Stepwise mutation of a minibinder against PemK

The target was the growth inhibitor PemK from Mycobacterium.

Target sequence: MAKPPIVRGGVCLVPDDILVLLPKQLRKVLHRRRYFVVLSGDETNADTGWPLVSGCPISGQTSWKTKFDIALGAGEAGVQKKCWVRVPALQSIEKQHLEDFTGHLDPARLEQIDVSLFWYLGQV

Starting binder sequence: QSAKFRRLEMMAGQLYQVAQQLKEQEDKFSPRAQRLLREFEKTIKEFQKALAQKNIDEAERILKKLQDQFTELSDEIAN

Predicted structure:
Amino acid sequence: MAKPPIVRGGVCLVPDDILVLLPKQLRKVLHRRRYFVVLSGDETNADTGWPLVSGCPISGQTSWKTKFDIALGAGEAGVQKKCWVRVPALQSIEKQHLEDFTGHLDPARLEQIDVSLFWYLGQV
Amino acid sequence: QSAKFRRLEMMAGQLYQVAQQLKEQEDKFSPRAQRLLREFEKTIKEFQKALAQKNIDEAERILKKLQDQFTELSDEIAN
């Protein structure tokens, strides 16, 4: 099995059950994989001595959208339908859980996520 | 307040960069997204003006408007 590239703005599939998402009592399916965008810097991503990356899960569910979510269109970075980068669910995961690389966000979309994260973190 | 003002100035720079990156791809957007982008750019100029005037209260008010515009624009671009 080839290891996916681990790059900032790269989107990979990850097992759903390793993510911190909505409280489990609100989720009905726990065994599928989910898109995840890597946001940690590439120096850290490339460091074989460090086992973690940081990023955001991506979800198509509209019921829990926040003002911080960034919408992606079908085909963007390999996502199949319109969905949302869940910026408030920023979290670290183990690099070993990153599976199939599906694509890379355009710089403009990655920059939108950065701005939303700045808002979410209370910087303004 | 000095630290807050600096962070608002940093945000202004970041919002400006987002708008410029989106303008480079504007011809790919729907007419509605193009209109939203123009309104976003106009509001960024209002934000920059408030910061140049050291009017932090006005700048924060405009920033909330920018956040709504930013979210709506993001959603429309994804259609």
């Amino acid at each position: 099995m080839a290891k996916p590239p681990i790059v900032r703005g790269g989107v990979c599939l990850v097992p759903d059950d390793i993510l911190v998402l909505l409280p489990k009592q609100l989720r009905k399916v726990l065994h599928r994989r989910r898109y995840f965008v890597v946001l940690s810097g590439d120096e850290t991503n490339a460091d074989t001595g460090w086992p973690l990356v940081s990023g955001c899960p991506i979800s198509g569910q509209t019921s829990w959208k926040t003002k911080f979510d960034i919408a992606l269109g079908a085909g963007e970075a390999g996502v199949q339908k319109k969905c949302w980068v869940r910026v408030p669910a920023l979290q670290s995961i183990e690099k070993q859980h990153l599976e199939d690389f599906t694509g890379h966000l355009d710089p403009a979309r990655l920059e939108q996520i950065d701005v939303s994260l700045f808002w979410y973190l209370g910087q303004v | 307040q000095s630290a807050k003002f600096r962070r608002l100035e940093m945000m202004a720079g970041q919002l400006y960069q987002v708008a410029q990156q989106l303008k480079e791809q504007e011809d790919k957007f729907s007419p509605r997204a193009q209109r939203l982008l123009r309104e976003f750019e106009k509001t960024i100029k209002e934000f920059q003006k408030a910061l140049a005037q050291k009017n932090i209260d006005e700048a924060e008010r405009i920033l909330k408007k920018l956040q709504d515009q930013f979210t709506e624009l993001s959603d429309e671009i994804a259609n």

All structures and binding effects here are model predictions, so experiments might show something different.

The first variant, Q21K, appeared inconsequential for predicted binding. In the binder's first helix, Q21 had rested against target A108. The lysine kept that contact and added a salt bridge to target E111. Charge pairs open to water often yield little because both partners are already well solvated, which may have applied here. The starting design remained the baseline.

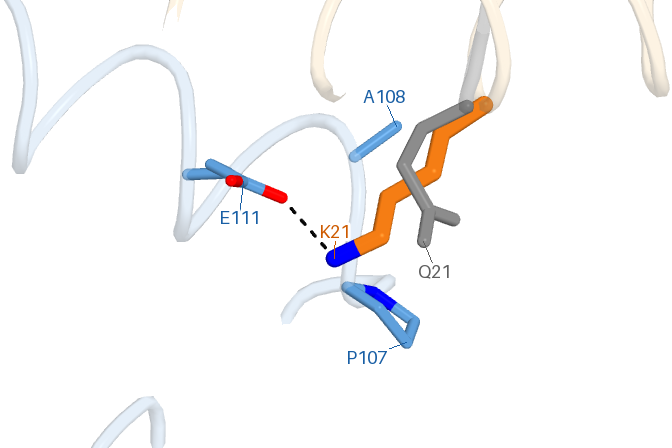
Q21K beside target P107, A108 and E111, with the old side chain in gray, the new one in orange and target residues in blue. In every panel, a dashed line is a polar contact in that particular model; some don't hold up in repeat predictions, and the text doesn't count them.

For binding to the target, I77V was predicted to be beneficial. This third-helix position only grazed target R109, whether it held isoleucine or the smaller valine, and binder S74 lost its hydrogen bond to the backbone of target A71. The contacts did not explain the gain. I77V was carried forward into the baseline.

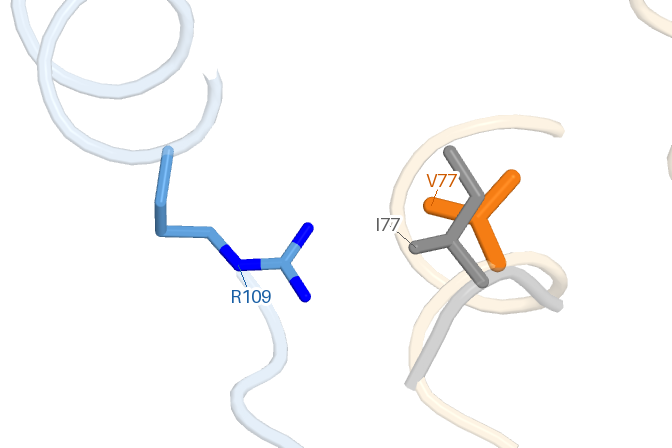
I77V and target R109.

Modelled binding after D75V was far worse than that of the baseline. From the third helix, D75 had formed salt bridges with target K65 and K82, a backbone hydrogen bond with K82 and a hydrogen bond to target W84. Valine merely lay against W84. A new contact between binder Q21 and target P107 did not compensate, suggesting that this lysine-rich patch called for a charged hydrogen-bond acceptor. D75 was kept.

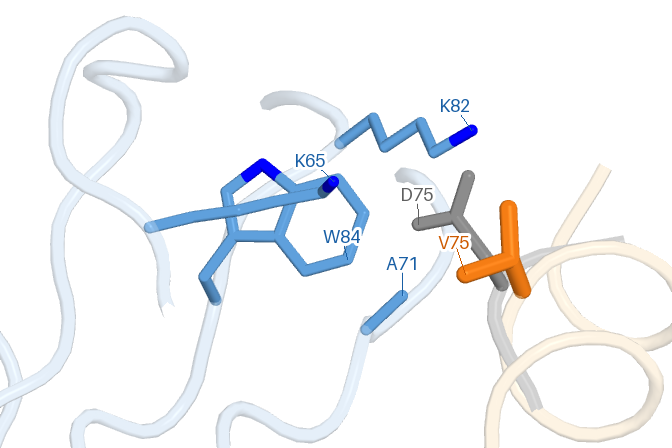
D75V among target K65, A71, K82 and W84.

S74A appeared strongly detrimental to predicted binding. In the baseline, the hydroxyl of this third-helix serine had hydrogen-bonded to target Q112, whereas alanine made only glancing contact with target A71, R109 and Q112. Removing the hydroxyl probably left a polar group on the target without its partner and offered little packing in return. The serine stayed.

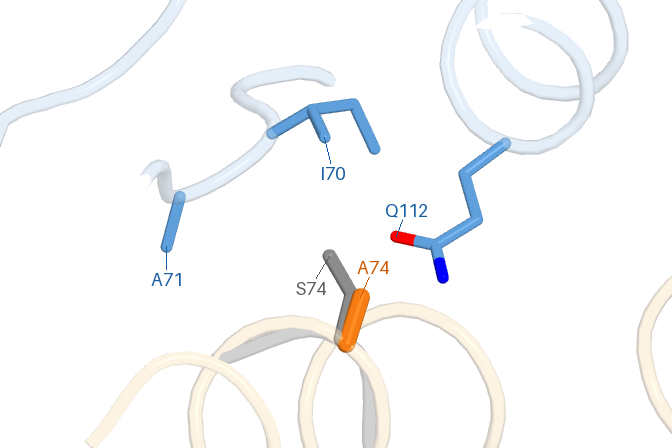
S74A near target I70, A71 and Q112.

For computed binding, R7W/Q14N/T71E was very harmful. In the first helix, R7 had lain against target Q123 and hydrogen-bonded to its backbone, while tryptophan leaned on target F118 instead. Binder position 14 stayed at the fringe of the interface. In the third helix, E71 still touched target K67 but lacked the threonine's hydrogen bond to that backbone, and binder Q67 lost contact with the same lysine. This variant alone could not show which change was responsible, and it was discarded.

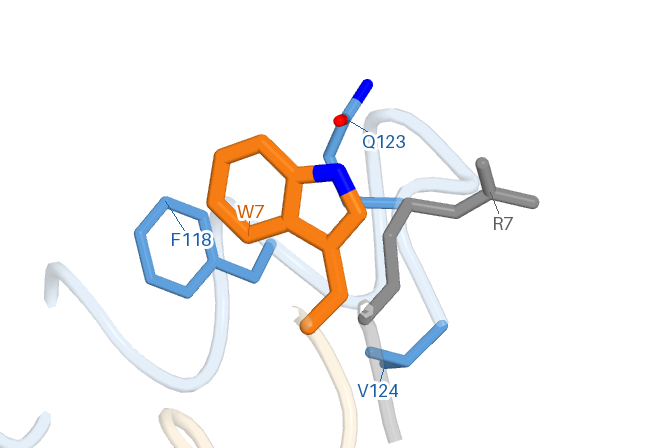
R7W with target F118, Q123 and V124.

Predicted binding after T71E alone was better than that of the baseline. The glutamate stayed against target K67 and traded the hydrogen bond to its backbone for a salt bridge with target K65, while binder S74 regained its bond to the backbone of target A71. An acid plausibly suited these neighboring lysines. The result also suggested that the previous loss had involved R7W, Q14N or both, showing how a group of mutations can conceal a useful one. T71E joined I77V in the baseline.

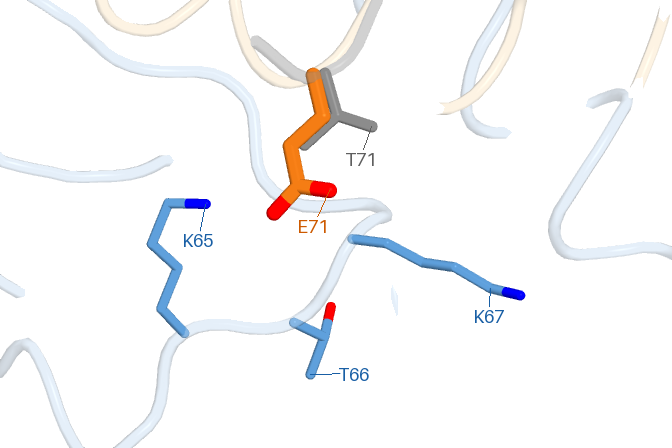
T71E alongside target K65, T66 and K67.

Q17R/L22M/Q25R, all in the first helix, appeared detrimental to modelled binding. R17 kept the glutamine's contact with target E111 and added a salt bridge to it, while binder positions 22 and 25 hardly reached the target before or after. Elsewhere, binder D75 gained a salt bridge with target K82, and binder S74 lost its bond to target A71. These changes gave no clear cause for the decline, but extra charge pairs were evidently no guarantee of improvement. None of the mutations was retained.

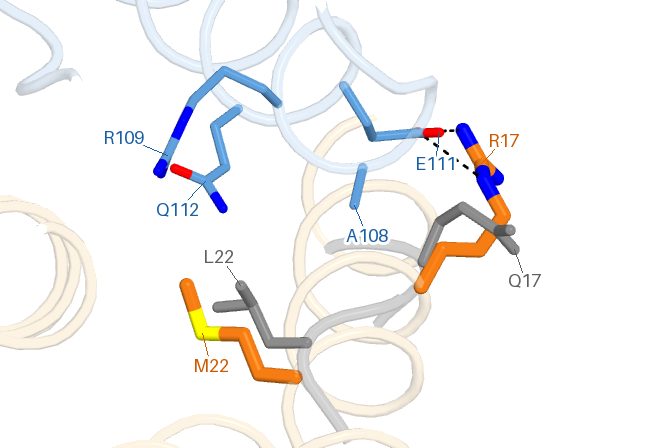
Q17R and L22M near target A108, R109, E111 and Q112.

For binding to PemK, F70V was predicted to be severely harmful. The ring of F70, in the third helix, had nestled among target I70, Q112, V115 and W119. With valine there, the binder could not be placed reliably on the target, so its new contacts were unknown. A short, branched side chain probably could not fill this largely hydrophobic site. F70 was kept.

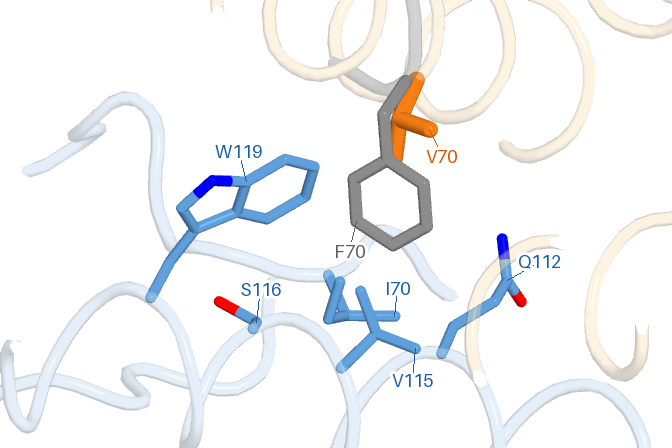
F70V overlaid on the earlier design's pose, with target I70, Q112, V115 and W119.

Computed binding after A78R fell far below that of the baseline. Near the end of the third helix, A78 had fitted against target A71 and L72, close enough for its backbone to hydrogen-bond with that of target G73. The arginine variant had no dependable bound arrangement. Such a close approach of the chains likely left too little room for a long, charged side chain, and the alanine was retained.

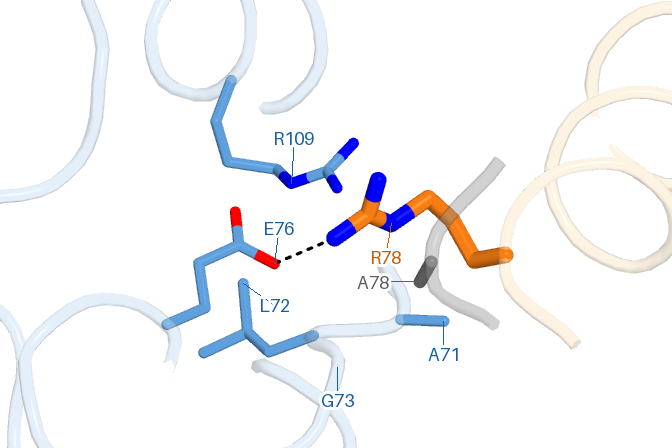
A78R near target A71, L72, G73, E76 and R109.

Q14K/V18Q/L63V appeared unfavorable for predicted binding. In the first helix, K14 reached target V115, and Q18 kept the valine's contacts with target E111 and Q112 while adding hydrogen bonds to Q112 and the backbone of target A108. In the third helix, V63 touched target W119 and V124, as leucine had. Binder D75 gained a salt bridge to target K82, but binder F70 lost contact with target I70 and binder S74 lost its bond to target A71. The polar gains may not have repaid looser hydrophobic packing, though no mutation could be singled out. The baseline was unchanged.

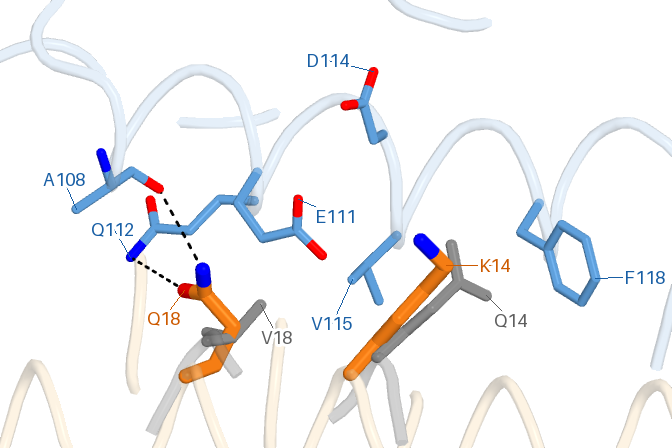
V18Q and Q14K facing target A108, E111, Q112 and V115.

For modelled binding to the target, M11W was harmful. From the first helix, M11 had sat against target V115, F118, W119 and V124. Tryptophan kept these partners and hydrogen-bonded to the backbone of target Q123, while binder Q14 and Q25 picked up contacts with target F118 and D106. However, binder R7 lost its own bond to Q123, and binder L8 and Q67 came away from target V124 and K67, respectively. The bulky indole seemed to fit at the expense of other contacts, and it was not adopted.

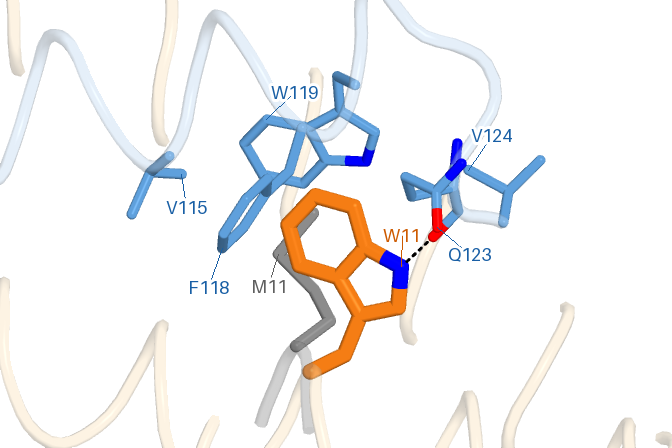
M11W among target V115, F118, W119, Q123 and V124.

Binding after F70S was predicted to be far worse than that of the baseline. A small polar group replaced the ring that had contacted target I70, Q112, V115 and W119, and no trustworthy placement of the binder emerged. Since valine had fared similarly, the loss of a large hydrophobic surface was a likelier cause than the hydroxyl itself. The phenylalanine again stayed.

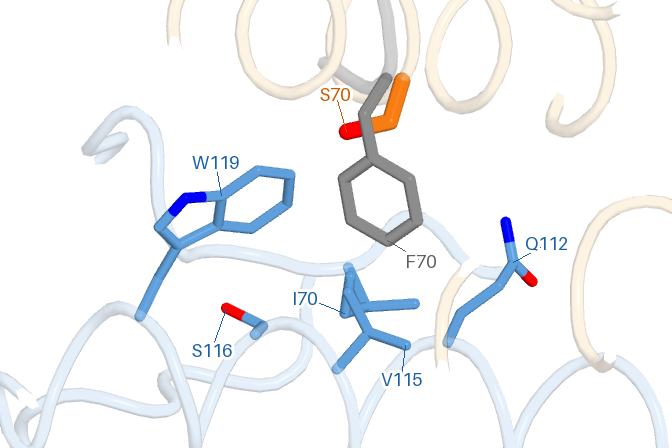
F70S superimposed on the earlier design's pose, with target I70, Q112, V115 and W119.

R7A/L22F/N79K appeared highly detrimental to computed binding. Alanine gave up the hydrogen bond from binder R7 to the backbone of target Q123. At the binder's tail, K79 lost the asparagine's hydrogen bond to target K82 and put a like charge in its vicinity. Binder F22 did reach target Q112, but binder S74 lost its bond to target A71 and binder A78 slipped off target L72. Weakened attachment at both ends of the interface was a plausible explanation, and the variant was dropped.

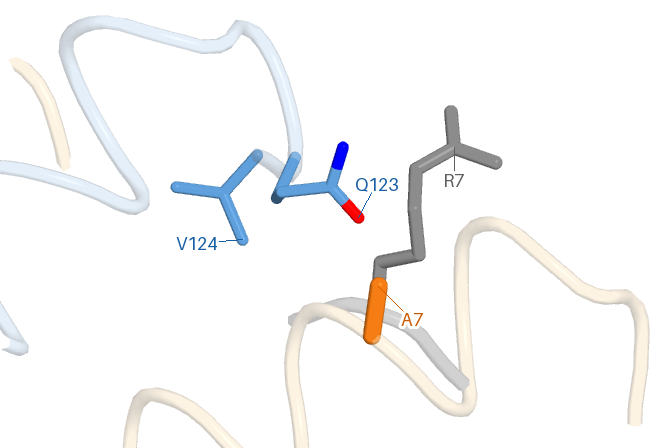
R7A beside target Q123 and V124.

For predicted binding, R7K/L15F/D75Y was very damaging. In the baseline, binder R7 had bonded to target Q123, L15 in the first helix had touched target W119, and binder D75 had engaged target K65, K82 and W84. The variant's position on the target was too uncertain to read contacts from. Losing the aspartate could have been costly, as with D75V, but the other mutations might also have contributed. All were set aside.

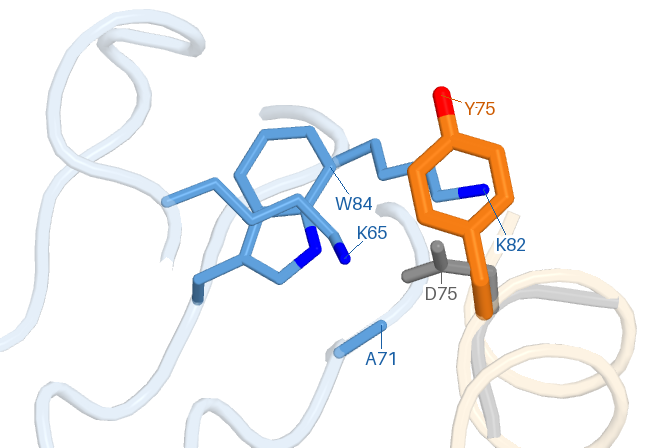
D75Y laid onto the earlier design's pose, with target K65, A71, K82 and W84.

Modelled binding after M11F/Q14M/V18L was better than that of the baseline. These mutations lay along one face of the first helix. F11 retained the methionine's contacts with target V115, F118, W119 and V124, and L18 retained the valine's with target E111 and Q112. M14 settled against target D114, V115 and F118, which glutamine had only skimmed. Binder L15 shifted from target W119 to V115, binder L66 reached W119, and binder F70 added target S116, although binder S74 lost its bond to target A71. Fuller nonpolar coverage of the target helix probably accounted for the gain, with credit belonging to the set as a whole. All three mutations entered the baseline.

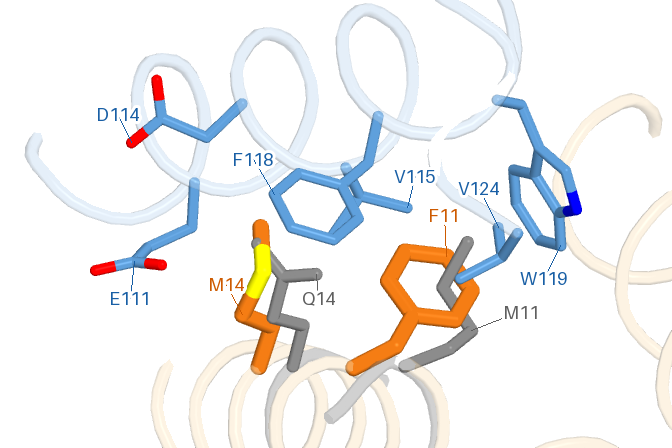
M11F and Q14M with target D114, V115, F118, W119 and V124.

Q20G appeared to make little difference to predicted binding. Neither glutamine nor glycine at this first-helix position made lasting contact with the target, which probably explained the tolerance. Glycine tends to destabilize helices, but no such cost was evident in the outcome. The baseline kept Q20.

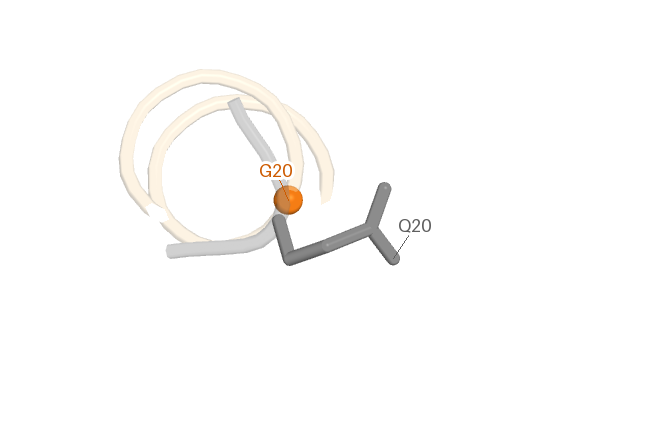
Q20G, with no target residue near enough to be drawn.

For computed binding to the target, Q67R was inconsequential. In the third helix, arginine lay against target K67 and W119 just as glutamine had, but brought its positive charge close to that lysine. Binder D75 gained a salt bridge with target K82, while binder L66 lost contact with target W119. The gains and losses may have roughly cancelled, and the mutation was not carried forward.

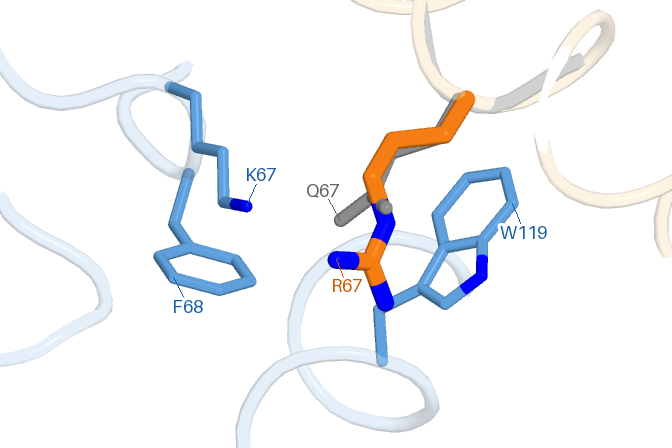
Q67R next to target K67, F68 and W119.

Predicted binding after L18R/Q25K/E71Y was much poorer than that of the baseline. Binder R18 hydrogen-bonded to target Q112 but lost the leucine's contact with target E111, and binder K25 found no steady partner. Binder E71 had by now rested only on target K67, whereas tyrosine also reached target F68, S116 and W119 and hydrogen-bonded to S116. Binder Q21 and Q67 gained hydrogen bonds too. Meanwhile, binder F70 lost target I70 and S116, and binder L66 lost target W119. Disturbed packing around F70, or added positive charge facing a partly basic surface, may have outweighed the new contacts. The variant was rejected.

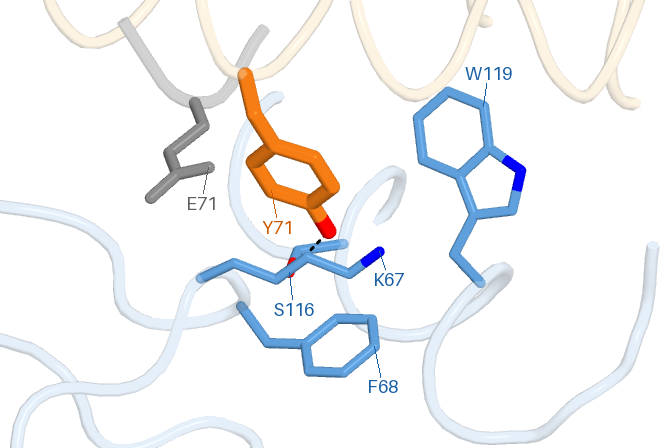
E71Y among target K67, F68, S116 and W119.

L15K/D75E/A78E appeared severely detrimental to modelled binding. Binder L15 had touched target V115, binder D75 had engaged target K65, K82 and W84, and binder A78 had sat against target A71 and L72. No reliable complex emerged for the variant. Charges at the formerly nonpolar positions were probably hard to accommodate, and the longer acid at position 75 may have been misaligned, but these effects could not be separated. The baseline stood.

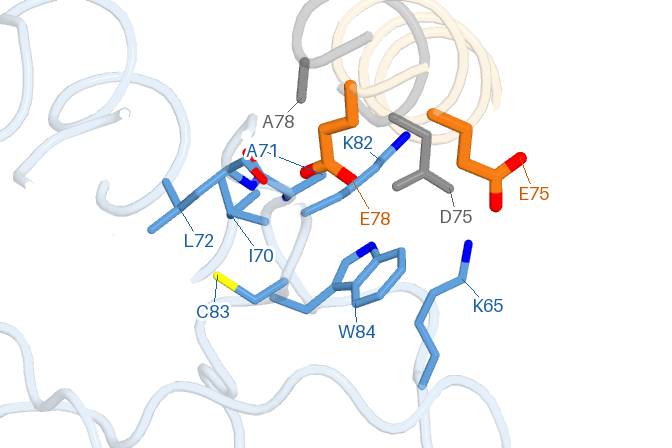
A78E and D75E overlaid on the earlier design's pose, with target K65, A71, L72, K82 and W84.

The best design overall carried M11F/Q14M/V18L/T71E/I77V. It was predicted to bind far better than the starting design, and its interface was modelled with confidence.

Final binder sequence: QSAKFRRLEMFAGMLYQLAQQLKEQEDKFSPRAQRLLREFEKTIKEFQKALAQKNIDEAERILKKLQDQFEELSDEVAN

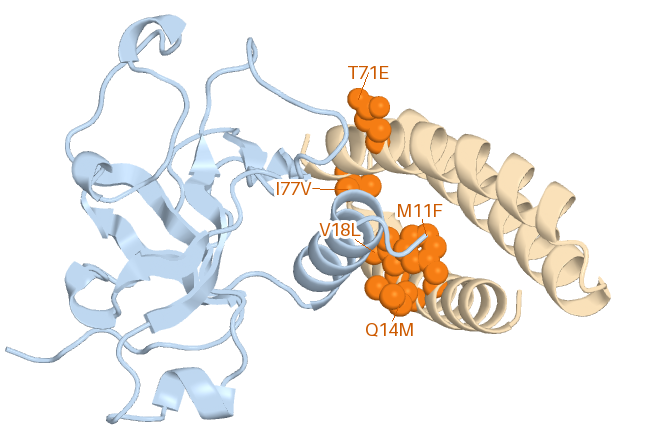
The whole final complex, with the target in pale blue, the binder in pale orange and side chains that differ from the start as orange spheres.

Against PemK, the predictions favored a hydrophobic binder face covering target V115, F118, W119 and V124. Its center was binder F70, whose large ring neither valine nor serine could replace, supported by leucines at binder positions 8, 15, 63 and 66. Along the first helix, the preferred combination was F11, M14 and L18, while tryptophan at position 11 seemed too bulky.

Around that face, the predictions favored specific polar partners on the binder: aspartate at 75 for target K65, K82 and W84, serine at 74 for target Q112, and glutamate at 71 near target K65 and K67. Binder position 78 did best as a small alanine against target A71 and L72, and valine was preferred to isoleucine at 77 for no visible reason. Binder R7 and N79, bonded to target Q123 and K82, looked worth keeping, although they were only changed alongside other residues. The changes to avoid, by these predictions, were shrinking F70, removing the polar groups of S74 or D75, putting a long charged residue at 78, and adding salt bridges or hydrogen bonds at the expense of the central packing.